# Fitting an antibody Fv to an acidic site on UPF0122 protein HMPREF9630_02027

A surface crowded with carboxylates is awkward to bind, because each one that loses its water needs a new polar partner. This site on UPF0122 protein HMPREF9630_02027, from Peptostreptococcaceae, poses that problem across helices and a short loop, with hydrophobic side chains scattered among the acids.

Target: MEIKKILEINELLDIYGDLLTVKQRQVMNLYYEEDLSLGEISEELNVSRQAVYDTAKKSEQLLYSYEKSLGVRNTGLKNKNFKEKLIAYLISFEDKYSNSLTQDELIDIKKITEFCKESLI

Starting Fv: VH: QVQLVQSGAEVKKPGSSVKVSCKASGYTFTDYSISWVRQAPGQGLEYLGYINPSKGTTNYNDKFKGRVTITADKSTSTAYMELSSLRSEDTAVYYCARGRPGNSYTGFHVWGQGTMVTVSS VL: DVVMTQSPLSLPVTLGQPASISCRSSQSLLDSNGIRYLYWFQQRPGQSPRRLIYKASKRLSGVPDRFSGSGSGTDFTLKISRVEAEDVGVYYCMQNLNGPLTFGQGTKLEIK

Modelled complex:
């Protein structure tokens, strides 16, 4: 299984996992977050390995369908990129103008920078 | 049924090498990584490295300065950890543990029973 | 390397009472996606370690709900709401965001 797919599914589970049925979420947590094999999940849940596989595949398809329709992950990635750029601009501004700013102004810029680090998506 | 079974305890002299085996059963060996962790008497846990058996790729903790070599034999579903130029401070219990290749989200679901390696003159 | 500092290192607890174990990392364990790469392990006497908590706060299947994890980017806590005799052992935090993997020193939980 590709590492990129594992990371992507984990993100989609964090966003959309509550839209899955209880059984679907359980299978997906065991497989993608707890690293059980399909055989181990089959034993844990007392269902066939094929039923585990079918549930996992259907759940993956649902997660991708939710992201295709809603785009929450994509919007989050855009917001993260904007946050990183904004923080970089604030740091650069502080570095460039530190000798020209009053102490109160430096404190205000540092407060804004820390707010961005803590509060933005 | 999923098991990692390690080779027996070893007593070694300083300057020699030790090779510990870790035989996997109950799952598809090449679907997961094998990591190695040690625990000196009365001490905490220390990470050595891992192997991806499918590709044979390894990652090592730089602290061991090339003294550690991790290999895998797909035909026997067995991973090996070899530590060379042994010192008294290498006395520890050595564990293998199953994880996912290169995935920092998860890991260490299944552990071997441990192999005591004693280095004394 | 990321240094993981646990406190206390020794934790005697009266049976049935709560216990709390702190873990502090020298670097933030919050990745760019908001995931916290902090894990808790339990090692019972004479046994191999086992996972309890992943992603700072998620219990693995089969872990009793009296165990809970919380935390932020650098400060994390494992809580046991009512300590039972089977909880005796050493508890380790671990980070898996920045190589190499590093563990805390361990906290030995004992019944007094």
């Amino acid at each position: 299984m590709e590492i990129k797919k594992i990371l992507e599914i984990n993100e989609l589970l964090d966003i959309y996992g509550d839209l899955l049925t209880v059984k679907q979420r359980q299978v997906m947590n065991l497989y993608y977050e707890e690293d059980l094999s399909l055989g181990e999940i089959s034993e844990e849940l007392n269902v066939s390995r094929q039923a585990v596989y079918d549930t996992a595949k259907k759940s993956e398809q649902l997660l991708y369908s939710y992201e295709k329709s809603l785009g929450v992950r994509n919007t989050g990635l855009k917001n993260k990129n904007f946050k990183e750029k904004l923080i970089a601009y604030l740091i650069s501004f502080e570095d460039k103008y530190s000798n020209s700013l009053t102490q109160d102004e430096l404190i205000d810029i540092k407060k804004i920078t820390e707010f961005c680090k803590e509060s933005l998506i | 049924q999923v098991q990692l079974v390690q080779s027996g305890a070893e007593v070694k002299k300083p300057g020699s090498s030790v090779k510990v085996s870790c035989k996997a059963s109950g799952y598809t060996f090449t679907d997961y990584s094998i990591s190695w962790v040690r625990q000196a008497p009365g001490q905490g846990l220390e990470y050595l490295g891992y192997i991806n058996p499918s590709k044979g790729t390894t990652n090592y903790n730089d602290k061991f300065k090339g003294r550690v070599t991790i290999t895998a034999d797909k035909s026997t579903s067995t991973a090996y950890m070899e530590l060379s130029s042994l010192r008294s401070e290498d006395t520890a219990v050595y564990y293998c543990a199953r994880g996912r290749p290169g995935n920092s989200y998860t890991g260490f679901h299944v552990w071997g029973q441990g192999t005591m390696v004693t280095v004394s003159s | 390397d990321v240094v993981m500092t646990q406190s206390p290192l020794s934790l005697p607890v009266t049976l049935g009472q709560p216990a709390s174990i702190s873990c502090r990392s020298s670097q933030s364990l919050l990745d760019s996606n908001g995931i916290r790469y902090l894990y808790w392990f339990q090692q019972r006497p004479g046994q191999s370690p086992r996972r309890l908590i992943y992603k700072a706060s998620k219990r693995l299947s089969g872990v009793p709900d009296r165990f809970s994890g919380s935390g932020s980017g650098t400060d994390f806590t494992l809580k046991i709401s009512r300590v039972e005799a089977e909880d005796v052992g050493v508890y380790y935090c671990m980070q898996n965001l920045n190589g190499p993997l590093t563990f805390g020193q361990g906290t030995k939980l004992e019944i007094k």

All structures and outcomes here are computed, so experiments could tell a different story. Numbering is sequential along each chain, and binder residues are marked VH or VL.

Initially, VH Tyr32 and CDR-H3 meet the target's Asp35–Leu36–Ser37 loop, while VL Lys55 and Lys58 pair with target Asp14 and Glu33. Each variant is built on, and compared with, the best design so far: the baseline.

## VH S104R

This edit is predicted to be beneficial and joins the baseline. Neither side chain at this CDR-H3 position holds a steady target contact. Nearby, VH Asn103 gains hydrogen bonds to the backbone of target Tyr32 and Glu33, although VH Arg100 loses its salt bridge to target Asp35. The benefit may be indirect, through loop adjustment or extra positive charge near an acidic surface.

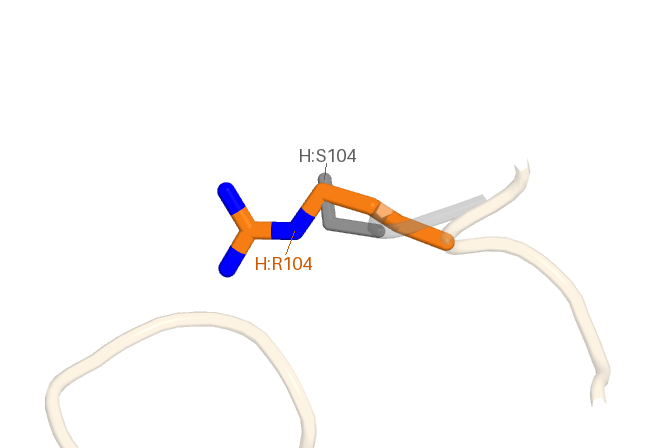
VH S104R, with the old side chain gray and the new one orange; target residues, blue in other close-ups, are too distant to appear. The close-ups each come from a single predicted structure, whose polar contacts are dashed; only those that persist from model to model count as bonds in the text.

## VH Y32T

The variant scores below the baseline and is dropped. In CDR-H1, VH Tyr32 rests against target Asp35 and Ser37 and hydrogen-bonds to that loop's backbone. Threonine is probably too short to do the same, though the variant cannot be placed reliably.

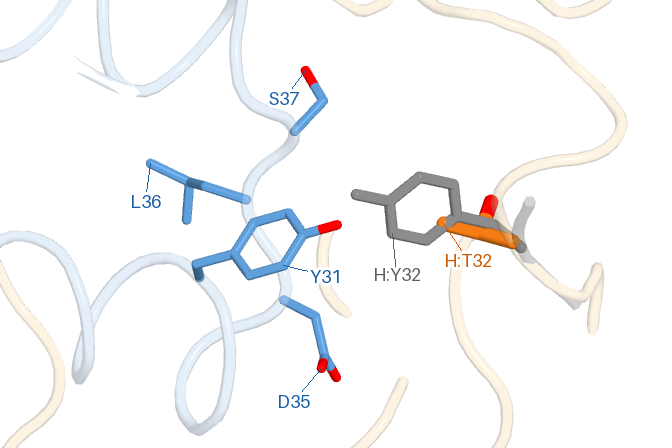
VH Y32T, overlaid on the baseline pose, with target Tyr31, Asp35, Leu36 and Ser37.

## VH N103F/Y105L and VL S61R

Together these edits are predicted to be neutral, and the baseline stands. VH Phe103 gives up the asparagine's hydrogen bonds, and VH Leu105 trades polar partners for target Ile6 and Leu7. Meanwhile, VL Arg61 reaches target Leu30 and Leu36 and forms a salt bridge with Glu44. Gains and losses may cancel.

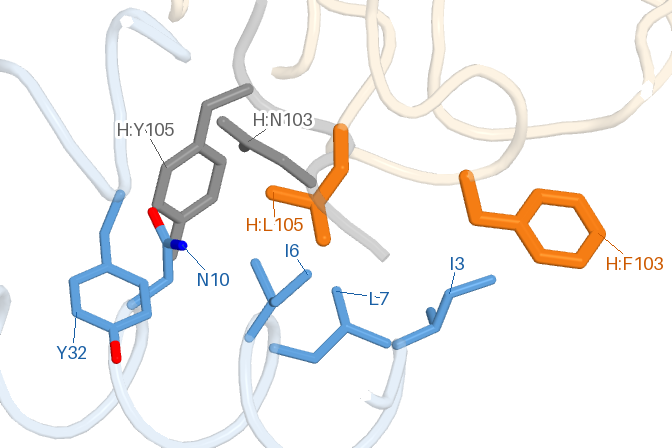
VH N103F/Y105L near target Ile3, Ile6, Leu7, Asn10 and Tyr32, with the old binder overlaid on the new pose.

## VH Y27L/Y32A/P101L

This combination scores far below the baseline and is discarded. Beforehand, VH Tyr27 has no stable contact, VH Pro101 touches target Ile3, and VH Tyr32 holds the target loop. Removing that hold is the likeliest cause, given Y32T, but there is no trustworthy structure to confirm it.

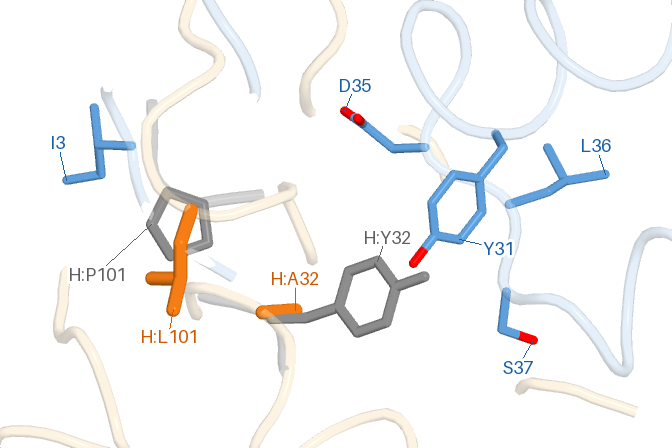
VH Y32A/P101L, overlaid on the baseline pose, with target Ile3, Tyr31 and Asp35–Ser37.

## VH P101V/G107T and VL L60A

The predicted effect is neutral, so none is kept. VH Thr107 adds hydrogen bonds to target Asp35 and the Glu34 backbone. However, VH Val101 and VL Ala60 only graze target Ile3 and Glu34, respectively, and VH Asn103 loses its bonds to the target backbone. This looks like an even trade.

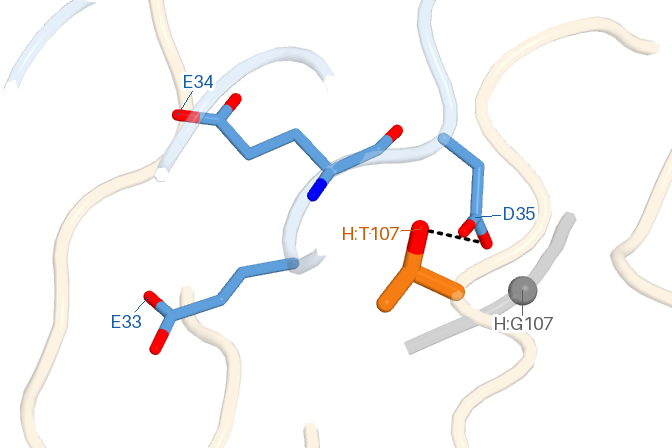
VH G107T beside target Glu33, Glu34 and Asp35.

## VH R100G

This edit is predicted to be strongly deleterious and is rejected. VH Arg100 lies against target Ile6, Tyr31 and Asp35, hydrogen-bonding to both the side chain and backbone of Tyr31. Glycine offers neither the long stem nor the polar tip, and may also loosen CDR-H3. No dependable binding geometry emerges.

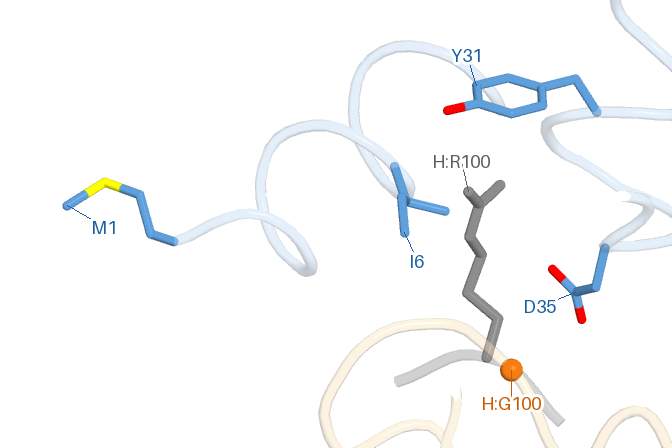
VH R100G with target Met1, Ile6, Tyr31 and Asp35.

## VL L60V

The variant scores level with the baseline, which stays. In CDR-L2, VL Leu60 leans on target Glu34, whereas the shorter valine hardly reaches it. That contact apparently contributes little.

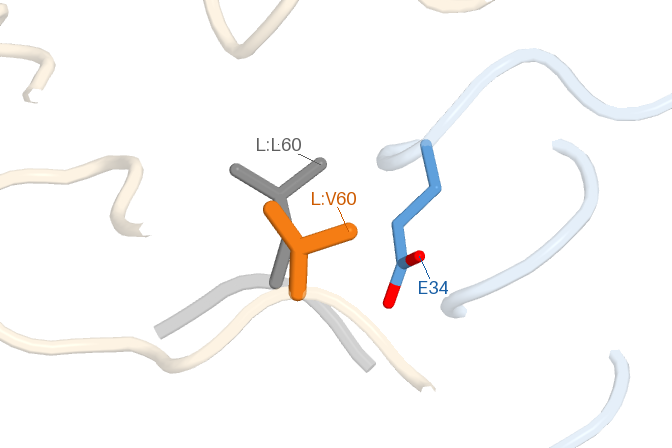
VL L60V next to target Glu34.

## VH R100T/Y105N/G107S

These edits score below the baseline and are set aside. They remove the VH Arg100 side chain along with VH Tyr105, which covers target Asn10 and Glu33 and bonds to Asp14; VH Gly107 has little contact to lose. The arginine's loss could explain the drop, but the variant's placement is uncertain and the effects cannot be separated.

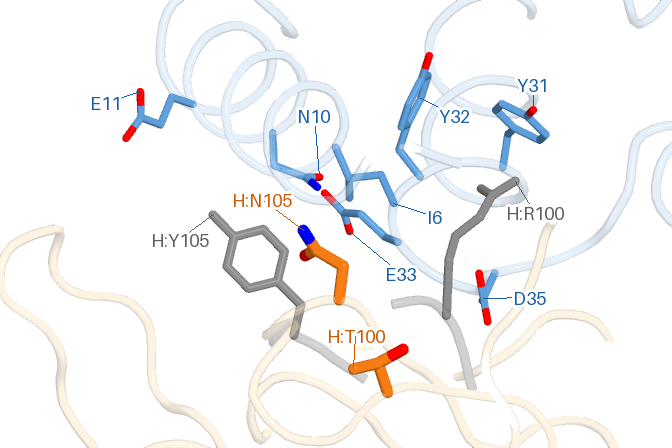
VH R100T/Y105N with target residues including Ile6, Asn10, Tyr31, Glu33 and Asp35.

## VH Y32F and VL Y54V/K55H

Predicted to be strongly deleterious, this set is not retained. VH Phe32 lacks the hydroxyl for bonding to the target backbone. VL framework Tyr54 normally hydrogen-bonds to target Glu33, and a mostly uncharged histidine is a poor substitute in the salt bridges of VL Lys55. Any of these changes could matter, and the modelled complex is too uncertain to say which.

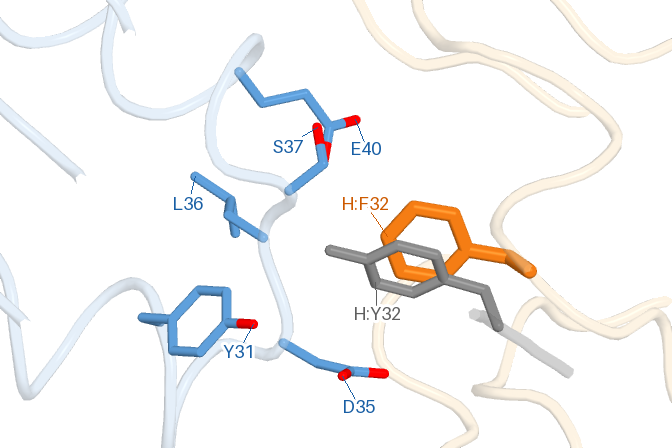
VH Y32F with target Tyr31, Asp35–Ser37 and Glu40.

## VL S61Y

This variant scores above the baseline and replaces it. The CDR-L2 residue keeps its backbone hydrogen bond to target Glu34, while exchanging the serine's side-chain bond for packing against target Leu30, Glu44 and Leu45. Covering this partly hydrophobic patch plausibly accounts for the gain.

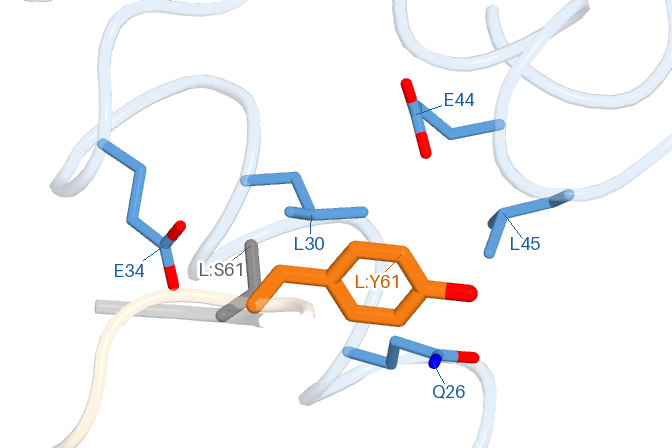
VL S61Y among target Gln26, Leu30, Glu34, Glu44 and Leu45.

## VH H109R and VL Y37L/L60F

The combination is predicted to be beneficial, and all three edits carry forward. VH Arg109 keeps the histidine's contact with target Leu36 and adds a salt bridge to Glu40. VL Phe60 sits against target Glu34 as leucine does, and VL position 37 has no lasting contact either way. The new charge pair is an appealing explanation, but it is not tested alone.

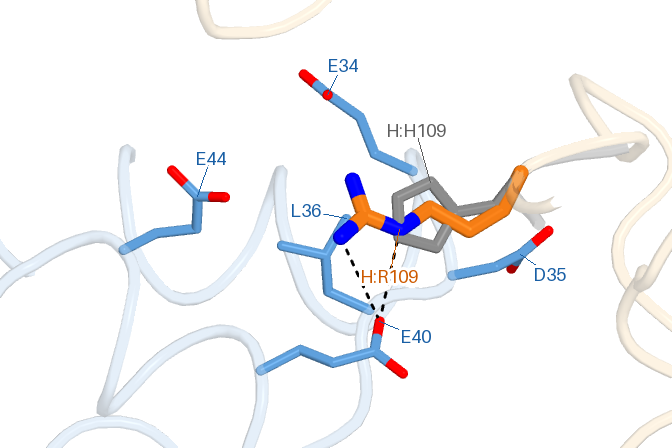
VH H109R with target Glu34, Asp35, Leu36, Glu40 and Glu44.

## VL S32D

Here the prediction is neutral, leaving the baseline unchanged. In CDR-L1, a hydrogen bond to target Lys80 becomes a salt bridge. The cost of desolvating aspartate, or of bringing it near an acidic site, may offset the attraction.

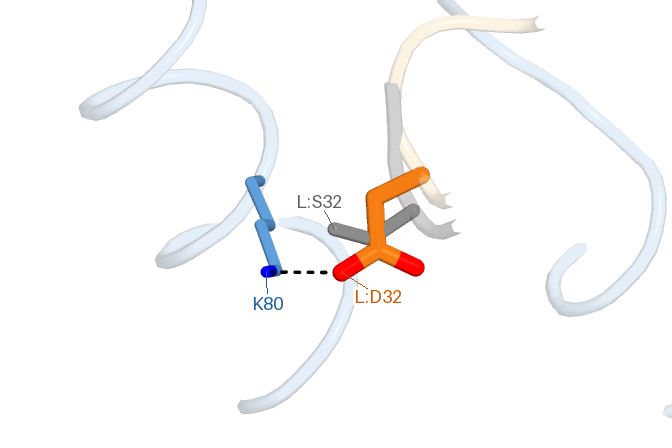
VL S32D beside target Lys80.

## VH G99N/R104W and VL N33W

The variant scores below the baseline and goes no further. VL Trp33 swaps a hydrogen bond to target Glu11 for packing against Ile15, Val72, Arg73 and Gly76. VH Arg104, which by now rests on target Leu7, becomes a tryptophan that only brushes it, and VH Asn99 finds no steady partner. Lost charge or lost glycine flexibility may outweigh the added packing.

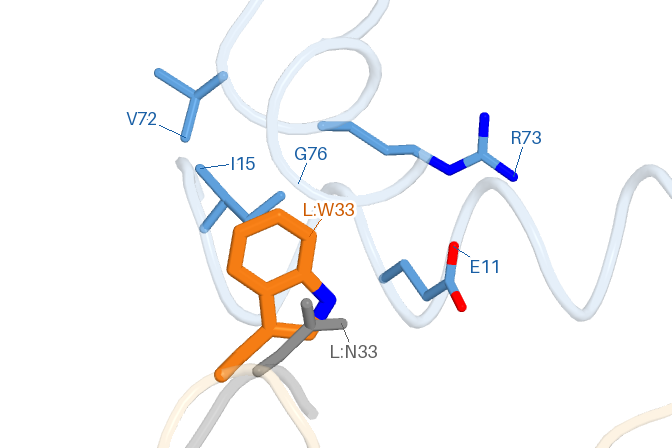
VL N33W near target Glu11, Ile15, Val72, Arg73 and Gly76, with the old binder overlaid on the new pose.

## VH Y32E

This edit scores far below the baseline and is discarded. It replaces the tyrosine's packing and backbone bond with a carboxylate close to target Asp35. The binder shifts, probably in part from repulsion, and both the VH Arg98 salt bridge to target Glu40 and the VH Arg100 contact with target Ile6 disappear.

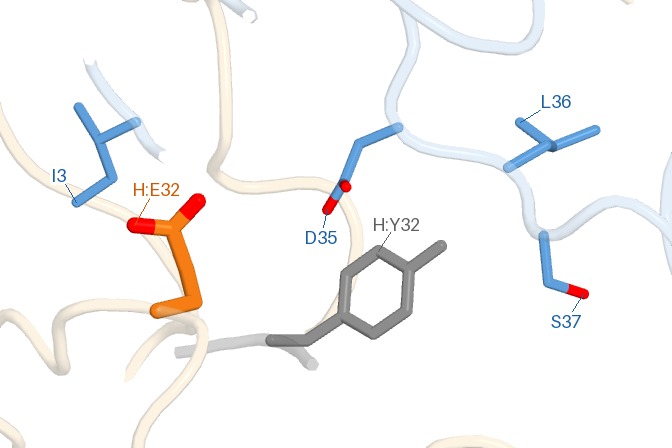
VH Y32E with target Ile3, Asp35, Leu36 and Ser37.

## VH P101K

The edit is predicted to be neutral and is not adopted. Lysine contacts target Ile3 just as proline does, without forming a salt bridge itself. Neighbouring VH Arg100 and Arg104 gain charge pairs while VH Asn103 loses contacts, which may leave the balance unchanged.

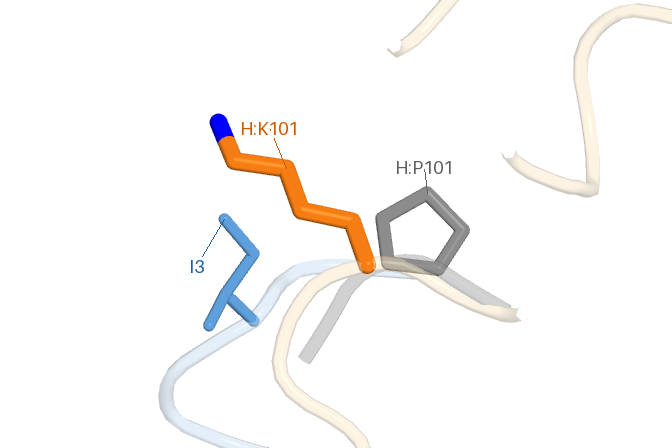
VH P101K next to target Ile3.

## VH Y105Q/G107R and VL Y54N

This set is predicted to be deleterious, so the baseline holds. VH Arg107 engages target Asn10, Asp35 and the backbone of Tyr32 and Glu33, but VH Asn103 loses bonds to much the same partners. VH Gln105 leaves target Asn10 for Ile6 and Leu7, and VL Asn54 still bonds to target Glu33 without the ring's packing. The arginine seems largely to replace existing bonds while aromatic contacts are lost.

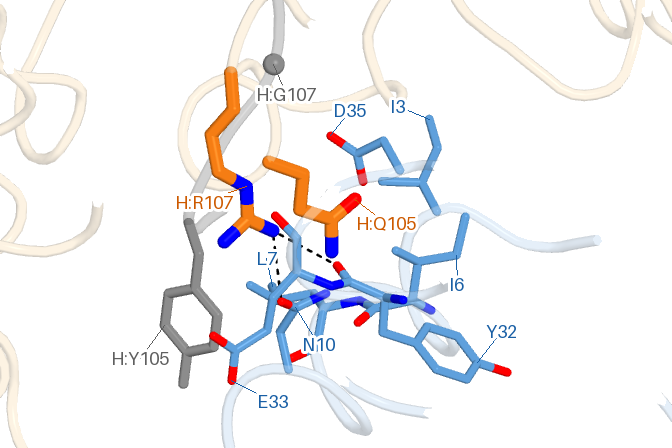
VH Y105Q/G107R near target Ile6, Leu7, Asn10, Tyr32, Glu33 and Asp35, with the old binder overlaid on the new pose.

## VH P101L/T106S and VL Y61S

These edits score above the baseline and are kept. VH Leu101 maintains contact with target Ile3, and VH Ser106 keeps the bond to target Asp35 but not to the Glu33 backbone. The restored VL Ser61 trades the tyrosine's packing for a hydrogen bond to target Glu44. Elsewhere, VH Arg104 gains a backbone hydrogen bond to target Asn10 and a salt bridge to Asp14. Since VL S61Y is favored on its own, a better-seated CDR-H3 may be responsible, though no edit is isolated.

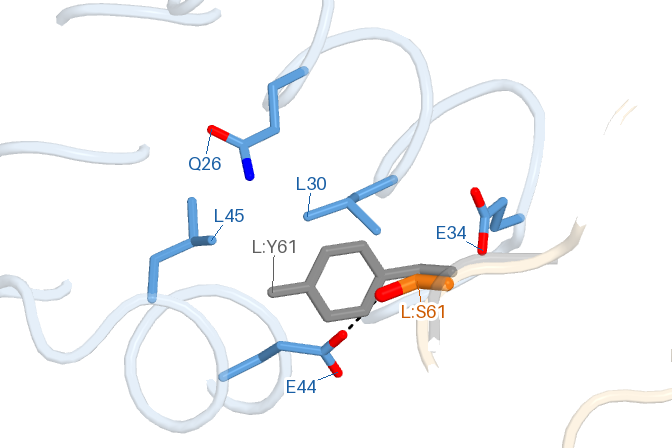
VL Y61S among target Gln26, Leu30, Glu34, Glu44 and Leu45.

## The resulting Fv

The best design carries VH P101L/S104R/T106S/H109R and VL Y37L/L60F. It scores far above the start, and its interface is predicted with confidence.

Final Fv: VH: QVQLVQSGAEVKKPGSSVKVSCKASGYTFTDYSISWVRQAPGQGLEYLGYINPSKGTTNYNDKFKGRVTITADKSTSTAYMELSSLRSEDTAVYYCARGRLGNRYSGFRVWGQGTMVTVSS VL: DVVMTQSPLSLPVTLGQPASISCRSSQSLLDSNGIRLLYWFQQRPGQSPRRLIYKASKRFSGVPDRFSGSGSGTDFTLKISRVEAEDVGVYYCMQNLNGPLTFGQGTKLEIK

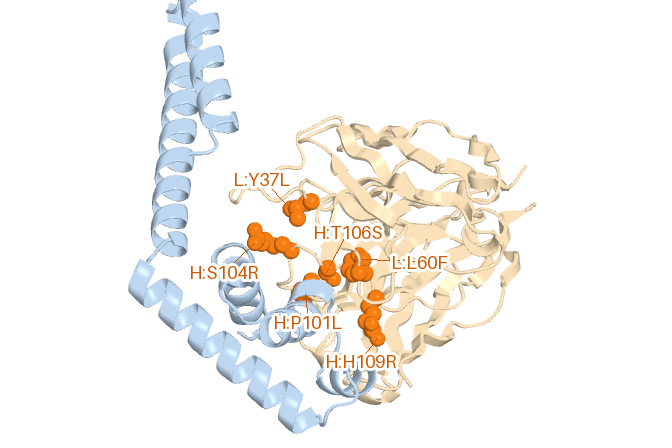
The whole final complex, with the target pale blue, the binder pale orange and side chains that differ from the start as orange spheres.

## What this target wants from a binder

The predictions most clearly favor keeping VH Tyr32 against the target's Asp35–Ser37 loop and VH Arg100 against target Ile6, Tyr31 and Asp35. Both combine packing with hydrogen bonds to the target backbone, and every variant replacing either scores lower.

Around them, the favored designs offer positive charges and hydrogen-bond donors. VH Arg98 and Arg109 meet target Glu40, VH Arg104 meets target Asp14, and VL Tyr54, Lys55 and Lys58 surround target Glu33. VH Asn103, Tyr105 and Ser106 fill out the polar network, although their individual importance is less certain. VH position 101 and VL positions 60 and 61 appear to accept varied side chains.

The predictions argue against shrinking VH Tyr32 or Arg100 and against placing an acid beside target Asp35. They also give little reason to pursue a new salt bridge or bulky contact at the expense of interactions already in place.